The target was a WGR domain-containing protein from Desulfosarcina.

Target sequence: MTEIAAVKIKKPRQLSLFPEIICSAYLVATESPRSAFYRIWIEANAGLFMVCKESGGNDKVIDQRAWSFDSLEDARKLFDRKVKSKSNPDRKSPRKYTIVYNI

Starting antibody Fv, numbered sequentially along each chain: VH: EVQLVESGGGLVQPGGSLRLSCVASGFTFSFHNMNWVRQAPGKGLEWLSYINYILDYTYYADSVKGRFTISRDNAKNSMYLQMNSLRAEDTAVYYCVRNGRQYIGPKPLEFFLSWGQGTLVTVSS VL: DIVMTQSPLSLPVTPGEPASISCRSSQSVTKSGFNFLDWYLQKPGQSPQLLIYLASNRASGVPDRFSGSGSGTDFTLKISRVEAEDVGVYYCMQSFRSYTFGQGTRLEIK

Co-folded model of the target and the binder:
Amino acid sequence: MTEIAAVKIKKPRQLSLFPEIICSAYLVATESPRSAFYRIWIEANAGLFMVCKESGGNDKVIDQRAWSFDSLEDARKLFDRKVKSKSNPDRKSPRKYTIVYNI
Amino acid sequence: EVQLVESGGGLVQPGGSLRLSCVASGFTFSFHNMNWVRQAPGKGLEWLSYINYILDYTYYADSVKGRFTISRDNAKNSMYLQMNSLRAEDTAVYYCVRNGRQYIGPKPLEFFLSWGQGTLVTVSS
Amino acid sequence: DIVMTQSPLSLPVTPGEPASISCRSSQSVTKSGFNFLDWYLQKPGQSPQLLIYLASNRASGVPDRFSGSGSGTDFTLKISRVEAEDVGVYYCMQSFRSYTFGQGTRLEIK
């Protein structure tokens, strides 16, 4: 079992203004009049990999999160886990997300 | 109504320091990336600095890197520009800018949506 | 840096007539089908305002007589019929690598 988990970055890095997008997913909940959405993607920038997430309803972002990793493998694990959890038809929330795209 | 109000401009001698403030209202400030842009009298526009809302990391144009520092205080709906080692060529109107986003691709795409009215900085002996 | 070059720099126009402004970049500002090129208008005595984003999308409240087109290194802003309120300086800006503005095109009524 690996002990590798999401780790907040403390090391200084020379980052660029425009990261590369490695992958991206967009999910919507087909119930509820608020038209809930969930967007998640991985950015690569100078050896830093960030899993970024935005979610909300009625076309407004109401929550945003980011998690930093030193490896793409660990960032990918979190990305895949979040997409799988949100699109799970058996999740406890009344909001059942459908994947619009996962690129 | 979206408003961005800059303050803190004025007359300063070369080598001096000045701190600009921008107070935002009419939107959720903590969910927006922000910029400073300047315009020398009778001249065009020059982007200076950017601050990201997710991790607060910052970027600077080469002309101000090392001398200017952008920061934000989400609790006060405010953004700041600390300007040190000022030069005559820093004389300009300084604009606070809010980025807009469009959800038309695999990530938000950003552009300069809302601009304040500007604050004048004059660097002169 | 990506250099943005506008032409013309001064554009006198008769009211009711069309106008066209060119913006060229020193390297391509197109990636994955997105054109990282915006247009701003600065009316006399005012701060700049967004006009067109991503080369061809009108910002909210912008009249449909304004249109943008182009890709790669060559972009155009067109005004189908110029009105008195369109007077000002038009700037293109690339957001592909950093943010760089063109030098501006001053549109005037002759």

All structures and binding effects described here were predicted by computation, not measured in a laboratory.

## Heavy-chain Arg101Val

The predicted verdict on the Arg101Val mutant was an impaired binder. In CDR-H3, Arg101 had formed a salt bridge with target Glu54, which a short, uncharged valine cannot do. The mutant could not be placed reliably on the target, and the starting design remained the current lead.

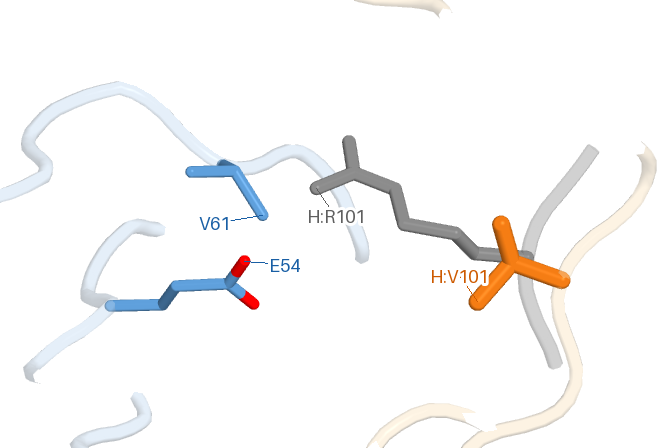
Heavy-chain Arg101Val near target Glu54 and Val61, with the old side chain gray, the new one orange and target residues blue. Dashes in these pictures mark polar contacts in a single prediction; the description keeps to bonds found in a majority of the models.

## Heavy-chain Tyr59Arg

Under Tyr59Arg, predicted affinity moved downward. This CDR-H2 tyrosine had rested against the target's Leu15, Ser16 and Leu17 and hydrogen-bonded to the Ser16 backbone. The mutant's binding geometry was uncertain, but a flexible, charged side chain may suit that leucine-rich loop poorly.

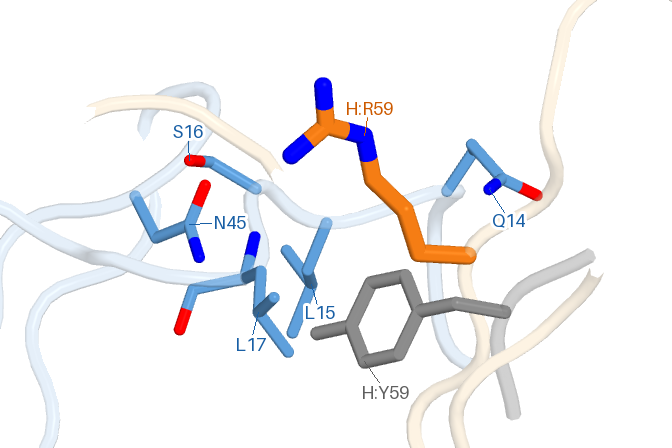
Heavy-chain Tyr59Arg beside target Leu15, Ser16 and Leu17.

## Heavy-chain Tyr59Ser

Tyr59Ser weakened predicted binding. Serine kept a hydroxyl but lacked the ring that had covered the target loop, so a hydroxyl alone seemed insufficient. Again, no dependable model of the complex emerged.

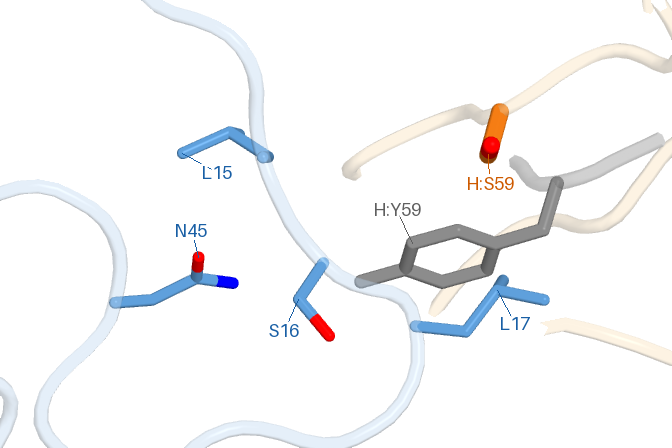
Heavy-chain Tyr59Ser near target Leu15, Ser16 and Leu17.

## Heavy-chain Tyr103Leu

The Tyr103Leu mutant was computed to be an equivalent binder and was not kept. In CDR-H3, tyrosine had contacted target Arg39 and Val61 and hydrogen-bonded to Glu54. Leucine instead met target Phe37, while its backbone and that of heavy-chain Gly105 hydrogen-bonded to Arg39. These gains may have offset the losses, which included heavy-chain Ile54's contact with target Ala66.

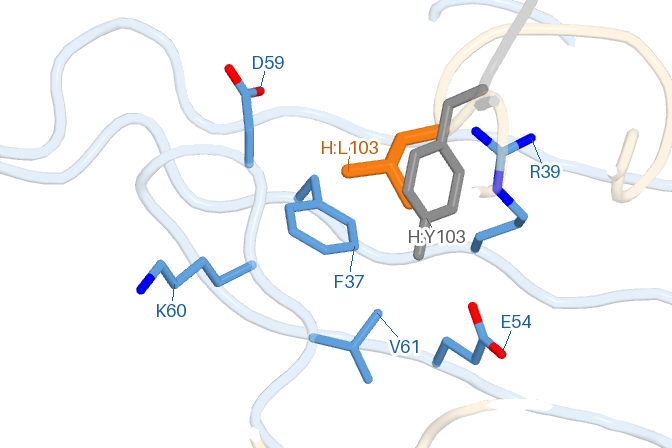
Heavy-chain Tyr103Leu among target Phe37, Arg39, Glu54 and Val61.

## Heavy-chain Asn52Arg

With Asn52Arg, modelled affinity rose. The CDR-H2 asparagine had made no lasting contact, whereas the longer, positive arginine formed a salt bridge with target Glu43. Heavy-chain Leu55 also reached target Ile4. Pairing an available charge from a previously idle position probably explained the gain, and this mutant became the current lead.

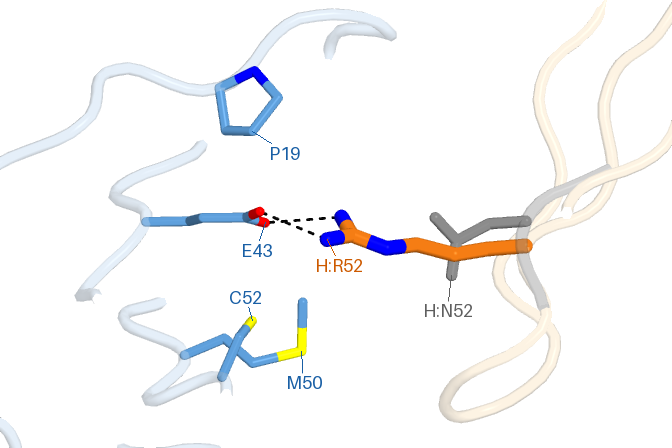
Heavy-chain Asn52Arg near target Glu43, Met50 and Cys52.

## Heavy-chain Tyr57Leu

Tyr57Leu left predicted binding about unchanged and was not adopted. In CDR-H2, tyrosine had touched target Leu15 and Met50; leucine kept only Leu15, and the antibody shifted. Heavy-chain Leu55 lost target Ile4 and Met50, and heavy-chain Tyr59 lost Leu15. In apparent compensation, heavy-chain Ile54 picked up Met50 and heavy-chain Tyr103 met target Trp41.

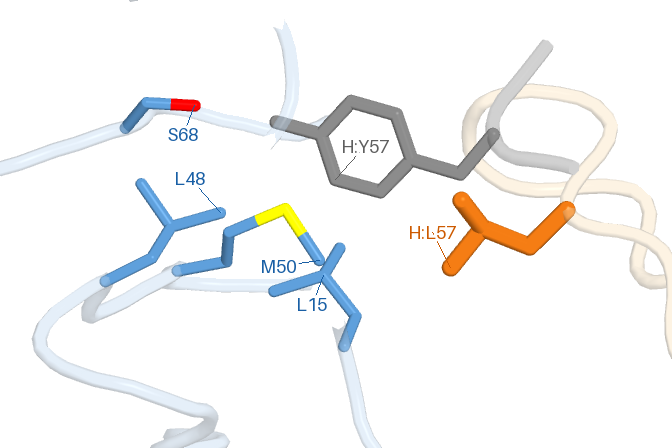
Heavy-chain Tyr57Leu near target Leu15 and Met50.

## Heavy-chain Tyr50Val

For Tyr50Val, the computed verdict was an impaired binder. The CDR-H2 tyrosine had packed against target Leu17, which valine only grazed, probably because it was too short. Heavy-chain Leu55 and Tyr57 lost target Met50 and Leu15, respectively. Although heavy-chain Ile54 gained target Trp41, heavy-chain Arg101 came near the similarly charged target Arg39.

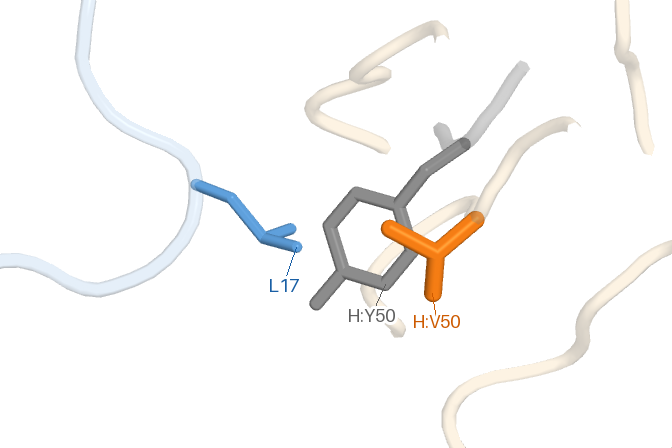
Heavy-chain Tyr50Val beside target Leu17.

## Heavy-chain Tyr103Trp

Under Tyr103Trp, predicted affinity moved upward. Tyrosine had lain against target Arg39 and hydrogen-bonded to Glu54. Tryptophan gave up that bond but spanned both Arg39 and target Trp41, suggesting that a broad aromatic surface was worth more here. Heavy-chain Pro106 gained contact with target Tyr101, while heavy-chain Leu55 left target Ile4. The current lead now carried Asn52Arg+Tyr103Trp.

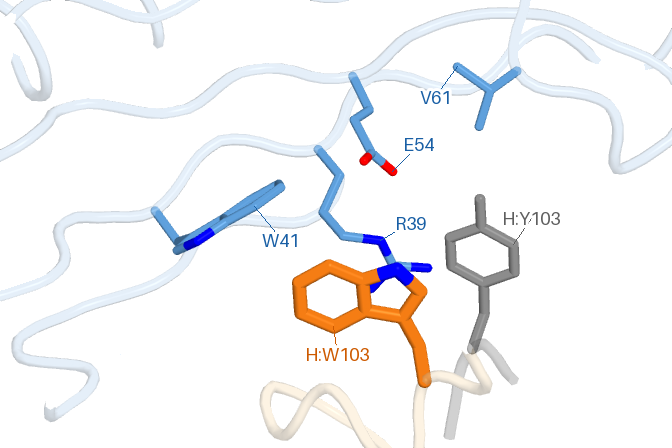
Heavy-chain Tyr103Trp near target Arg39, Trp41 and Glu54.

## Heavy-chain Tyr57Ser

Tyr57Ser made little difference to modelled binding and was set aside. Serine lost the tyrosine's contact with target Leu15 and found no stable partner, while heavy-chain Ile54 gained target Cys52. With leucine also tolerated, the ring at position 57 appeared dispensable.

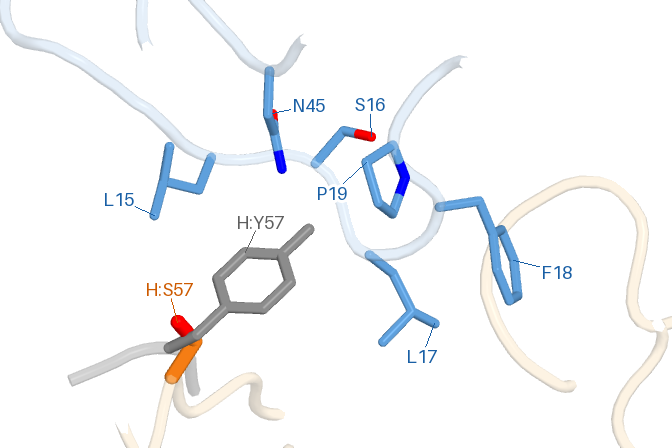
Heavy-chain Tyr57Ser near target Leu15, Ser16 and Leu17.

## Heavy-chain Phe31Asp

The Phe31Asp mutant was predicted to be a poorer binder. In CDR-H1, phenylalanine had covered target Ile62 and Gln64; aspartate instead touched target Val61 and hydrogen-bonded to its backbone. Heavy-chain Ser30, Ile54 and Leu55 gained contacts, but heavy-chain Pro106 and Pro108 lost target Tyr101 and Ile21, respectively. That rearrangement, or the cost of partly burying a charge, may have outweighed the gains.

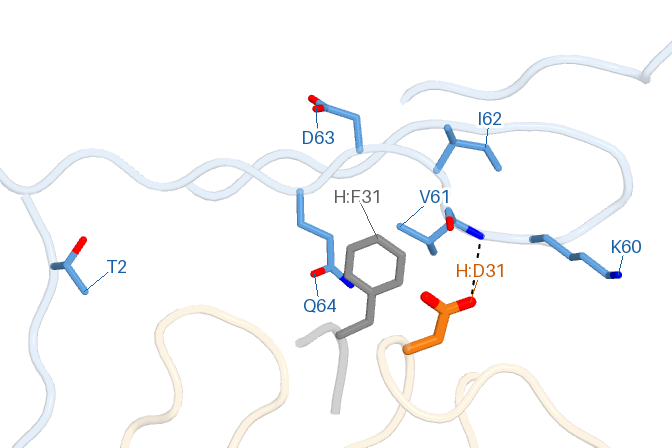
Heavy-chain Phe31Asp beside target Val61, Ile62 and Gln64.

## Heavy-chain Arg101Ser

With Arg101Ser, computed affinity fell. The salt bridge to target Glu54 disappeared, and serine made no consistent contact. New packing of heavy-chain Ile54 on target Cys52 and heavy-chain Glu110 on target Phe18 did not make up for it. As with valine, losing the charge pair was the likely cause.

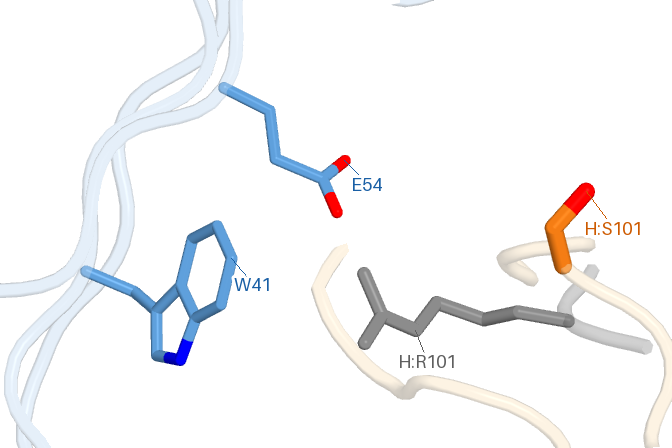
Heavy-chain Arg101Ser near target Trp41 and Glu54.

## Heavy-chain Tyr50Leu

Tyr50Leu left predicted binding essentially as it was, and tyrosine was retained. Leucine preserved the packing against target Leu17 that the shorter valine had largely lost. This position therefore seemed to need hydrophobic reach more than an aromatic ring.

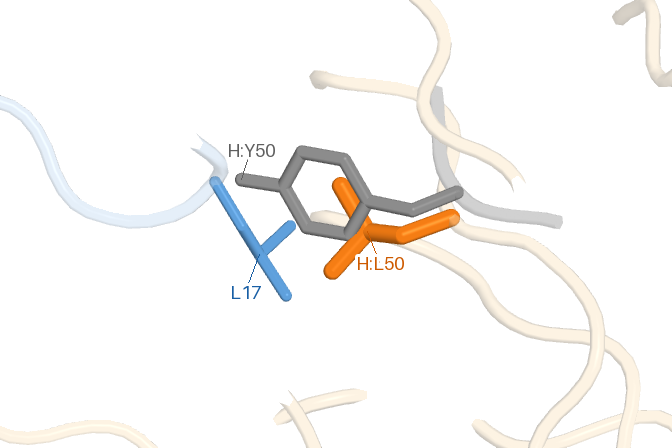
Heavy-chain Tyr50Leu beside target Leu17.

## Heavy-chain Tyr59Asp

The modelled verdict on Tyr59Asp was an impaired binder. Tyrosine had covered target Ser16 and Leu17 in the current lead, whereas aspartate touched only Leu17. Positive, negative and small polar replacements had all fared worse, suggesting that this loop favored a broad, largely nonpolar partner.

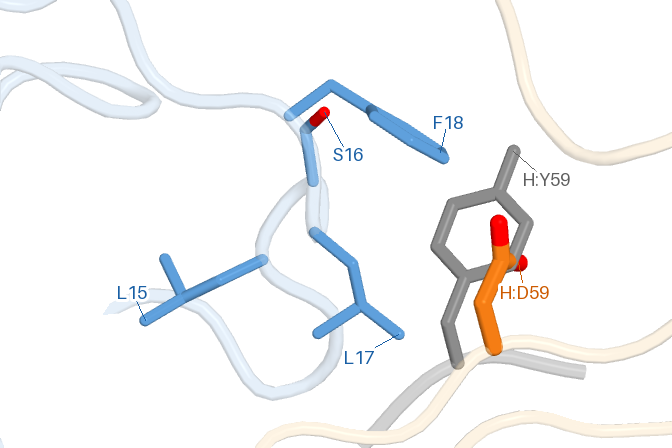
Heavy-chain Tyr59Asp near target Ser16 and Leu17.

## Heavy-chain Phe31Ser

Under Phe31Ser, predicted affinity hardly moved, and the current lead stood. Serine lost target Ile62 and only brushed Gln64, but the backbone of heavy-chain Ser30 hydrogen-bonded to Gln64. The earlier aspartate penalty thus probably came from its charge or the accompanying rearrangement, more than from removing the ring.

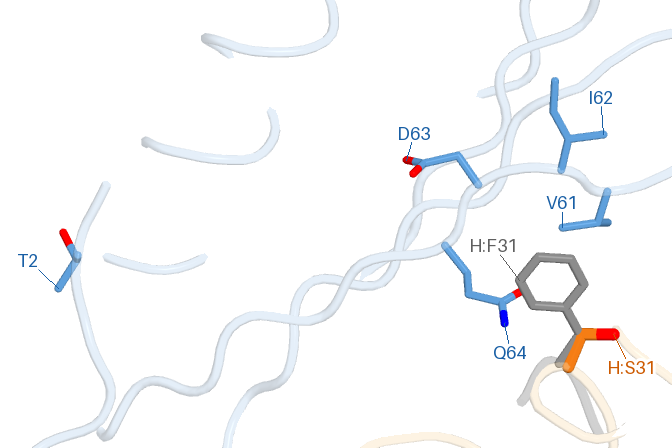
Heavy-chain Phe31Ser near target Ile62 and Gln64.

## Heavy-chain Trp103Glu

Trp103Glu greatly weakened predicted binding. Glutamate stayed against target Arg39 and formed a salt bridge with it, but lost target Trp41 and sat near the negative target Glu54. Repulsion and lost aromatic packing apparently cost far more than the new charge pair supplied.

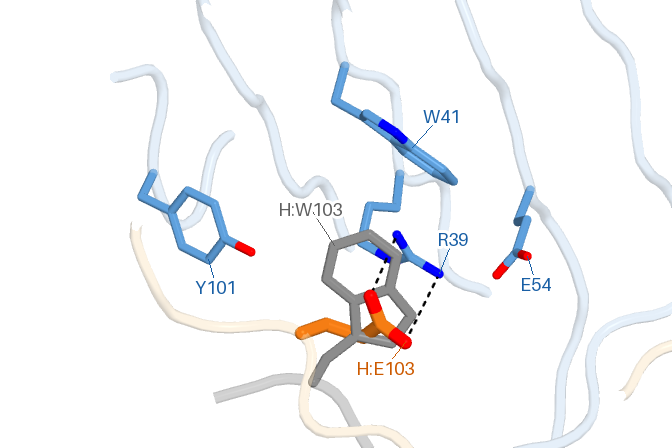
Heavy-chain Trp103Glu among target Arg39, Trp41 and Glu54.

## Heavy-chain Pro106Gly

The Pro106Gly mutant was computed to be an improved binder. In CDR-H3, proline had rested on target Tyr101 and Ile103; glycine instead made a backbone hydrogen bond to target Ser24. Heavy-chain Lys107 gained target Ile21 and heavy-chain Ile54 gained target Cys52, although heavy-chain Gly105 lost its hydrogen bond to Tyr101. Proline had also bonded to Ser24 in the starting design, so the benefit may have come from a more flexible loop settling better overall. This replacement joined the current lead.

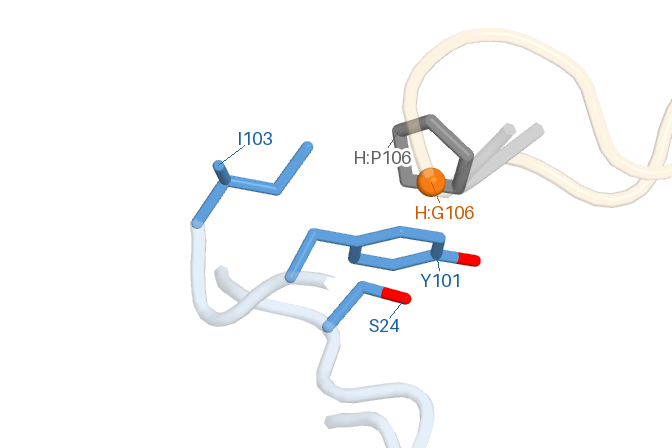
Heavy-chain Pro106Gly near target Ser24, Tyr101 and Ile103.

## Light-chain Phe96Ser

With Phe96Ser, modelled affinity stayed about level, and the replacement was not carried forward. Both side chains at this CDR-L3 position made only glancing contact with target Phe18, so there was probably little to lose.

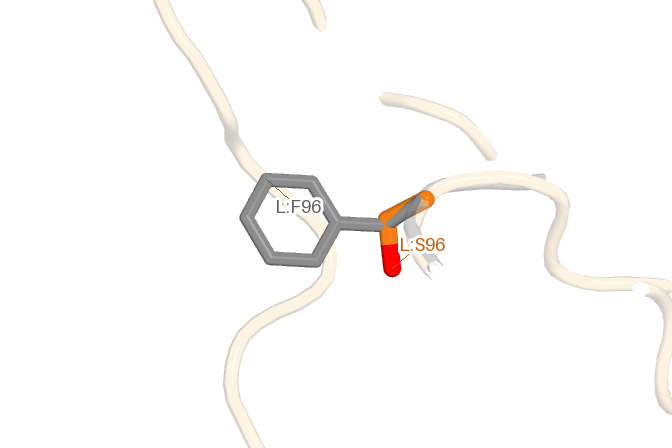
Light-chain Phe96Ser, with no target residue close enough to be drawn.

## Heavy-chain Trp103Ser

Trp103Ser sharply weakened predicted binding. It removed the large ring that had covered target Arg39 and Trp41, and the mutant could not be positioned with confidence. Alongside the leucine and glutamate results, this suggested a need for nonpolar bulk.

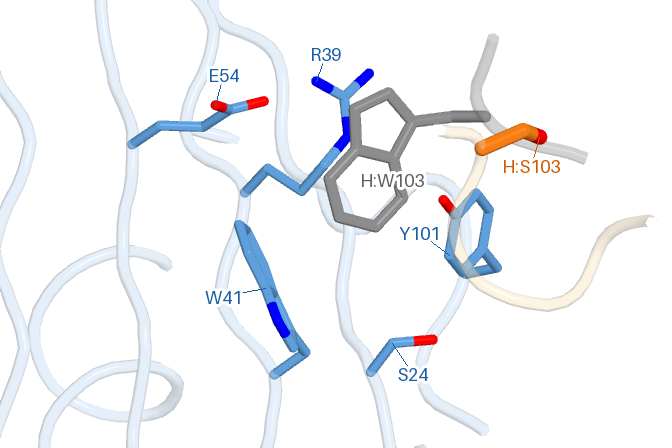
Heavy-chain Trp103Ser near target Arg39, Trp41 and Glu54.

## What the predictions favored

The best design carried heavy-chain Asn52Arg+Tyr103Trp+Pro106Gly. It was predicted to bind far better than the starting antibody, with a confidently modelled interface.

Final sequence: VH: EVQLVESGGGLVQPGGSLRLSCVASGFTFSFHNMNWVRQAPGKGLEWLSYIRYILDYTYYADSVKGRFTISRDNAKNSMYLQMNSLRAEDTAVYYCVRNGRQWIGGKPLEFFLSWGQGTLVTVSS VL: DIVMTQSPLSLPVTPGEPASISCRSSQSVTKSGFNFLDWYLQKPGQSPQLLIYLASNRASGVPDRFSGSGSGTDFTLKISRVEAEDVGVYYCMQSFRSYTFGQGTRLEIK

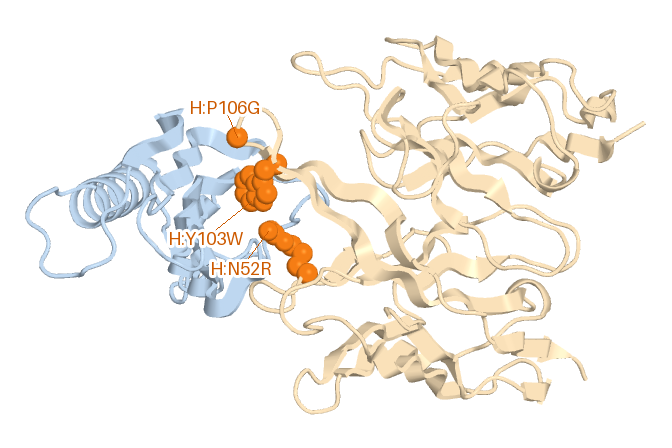
The final complex, with the target pale blue, the binder pale orange and side chains that differ from the start shown as orange spheres.

On the target's strands, the predictions favored heavy-chain arginines at 52 and 101, paired with target Glu43 and Glu54, and tryptophan at 103 across target Arg39 and Trp41. Glycine was preferred over proline at heavy-chain 106, beside target Ser24.

Along the target's Leu15 to Phe18 loop, they favored tyrosine at heavy-chain 59 and a hydrophobic side chain with enough reach, tyrosine or leucine, at heavy-chain 50. Light-chain Tyr99 also contacted this loop, and heavy-chain Tyr53 hydrogen-bonded to target Glu54, though neither was varied. Heavy-chain 31 and 57 and light-chain 96 each tolerated serine.

The heavy-chain changes to avoid, by these predictions, were removing the charge at 101, placing small polar or charged residues at 59, shortening 50 to valine, introducing aspartate at 31 and, above all, putting serine or glutamate at 103.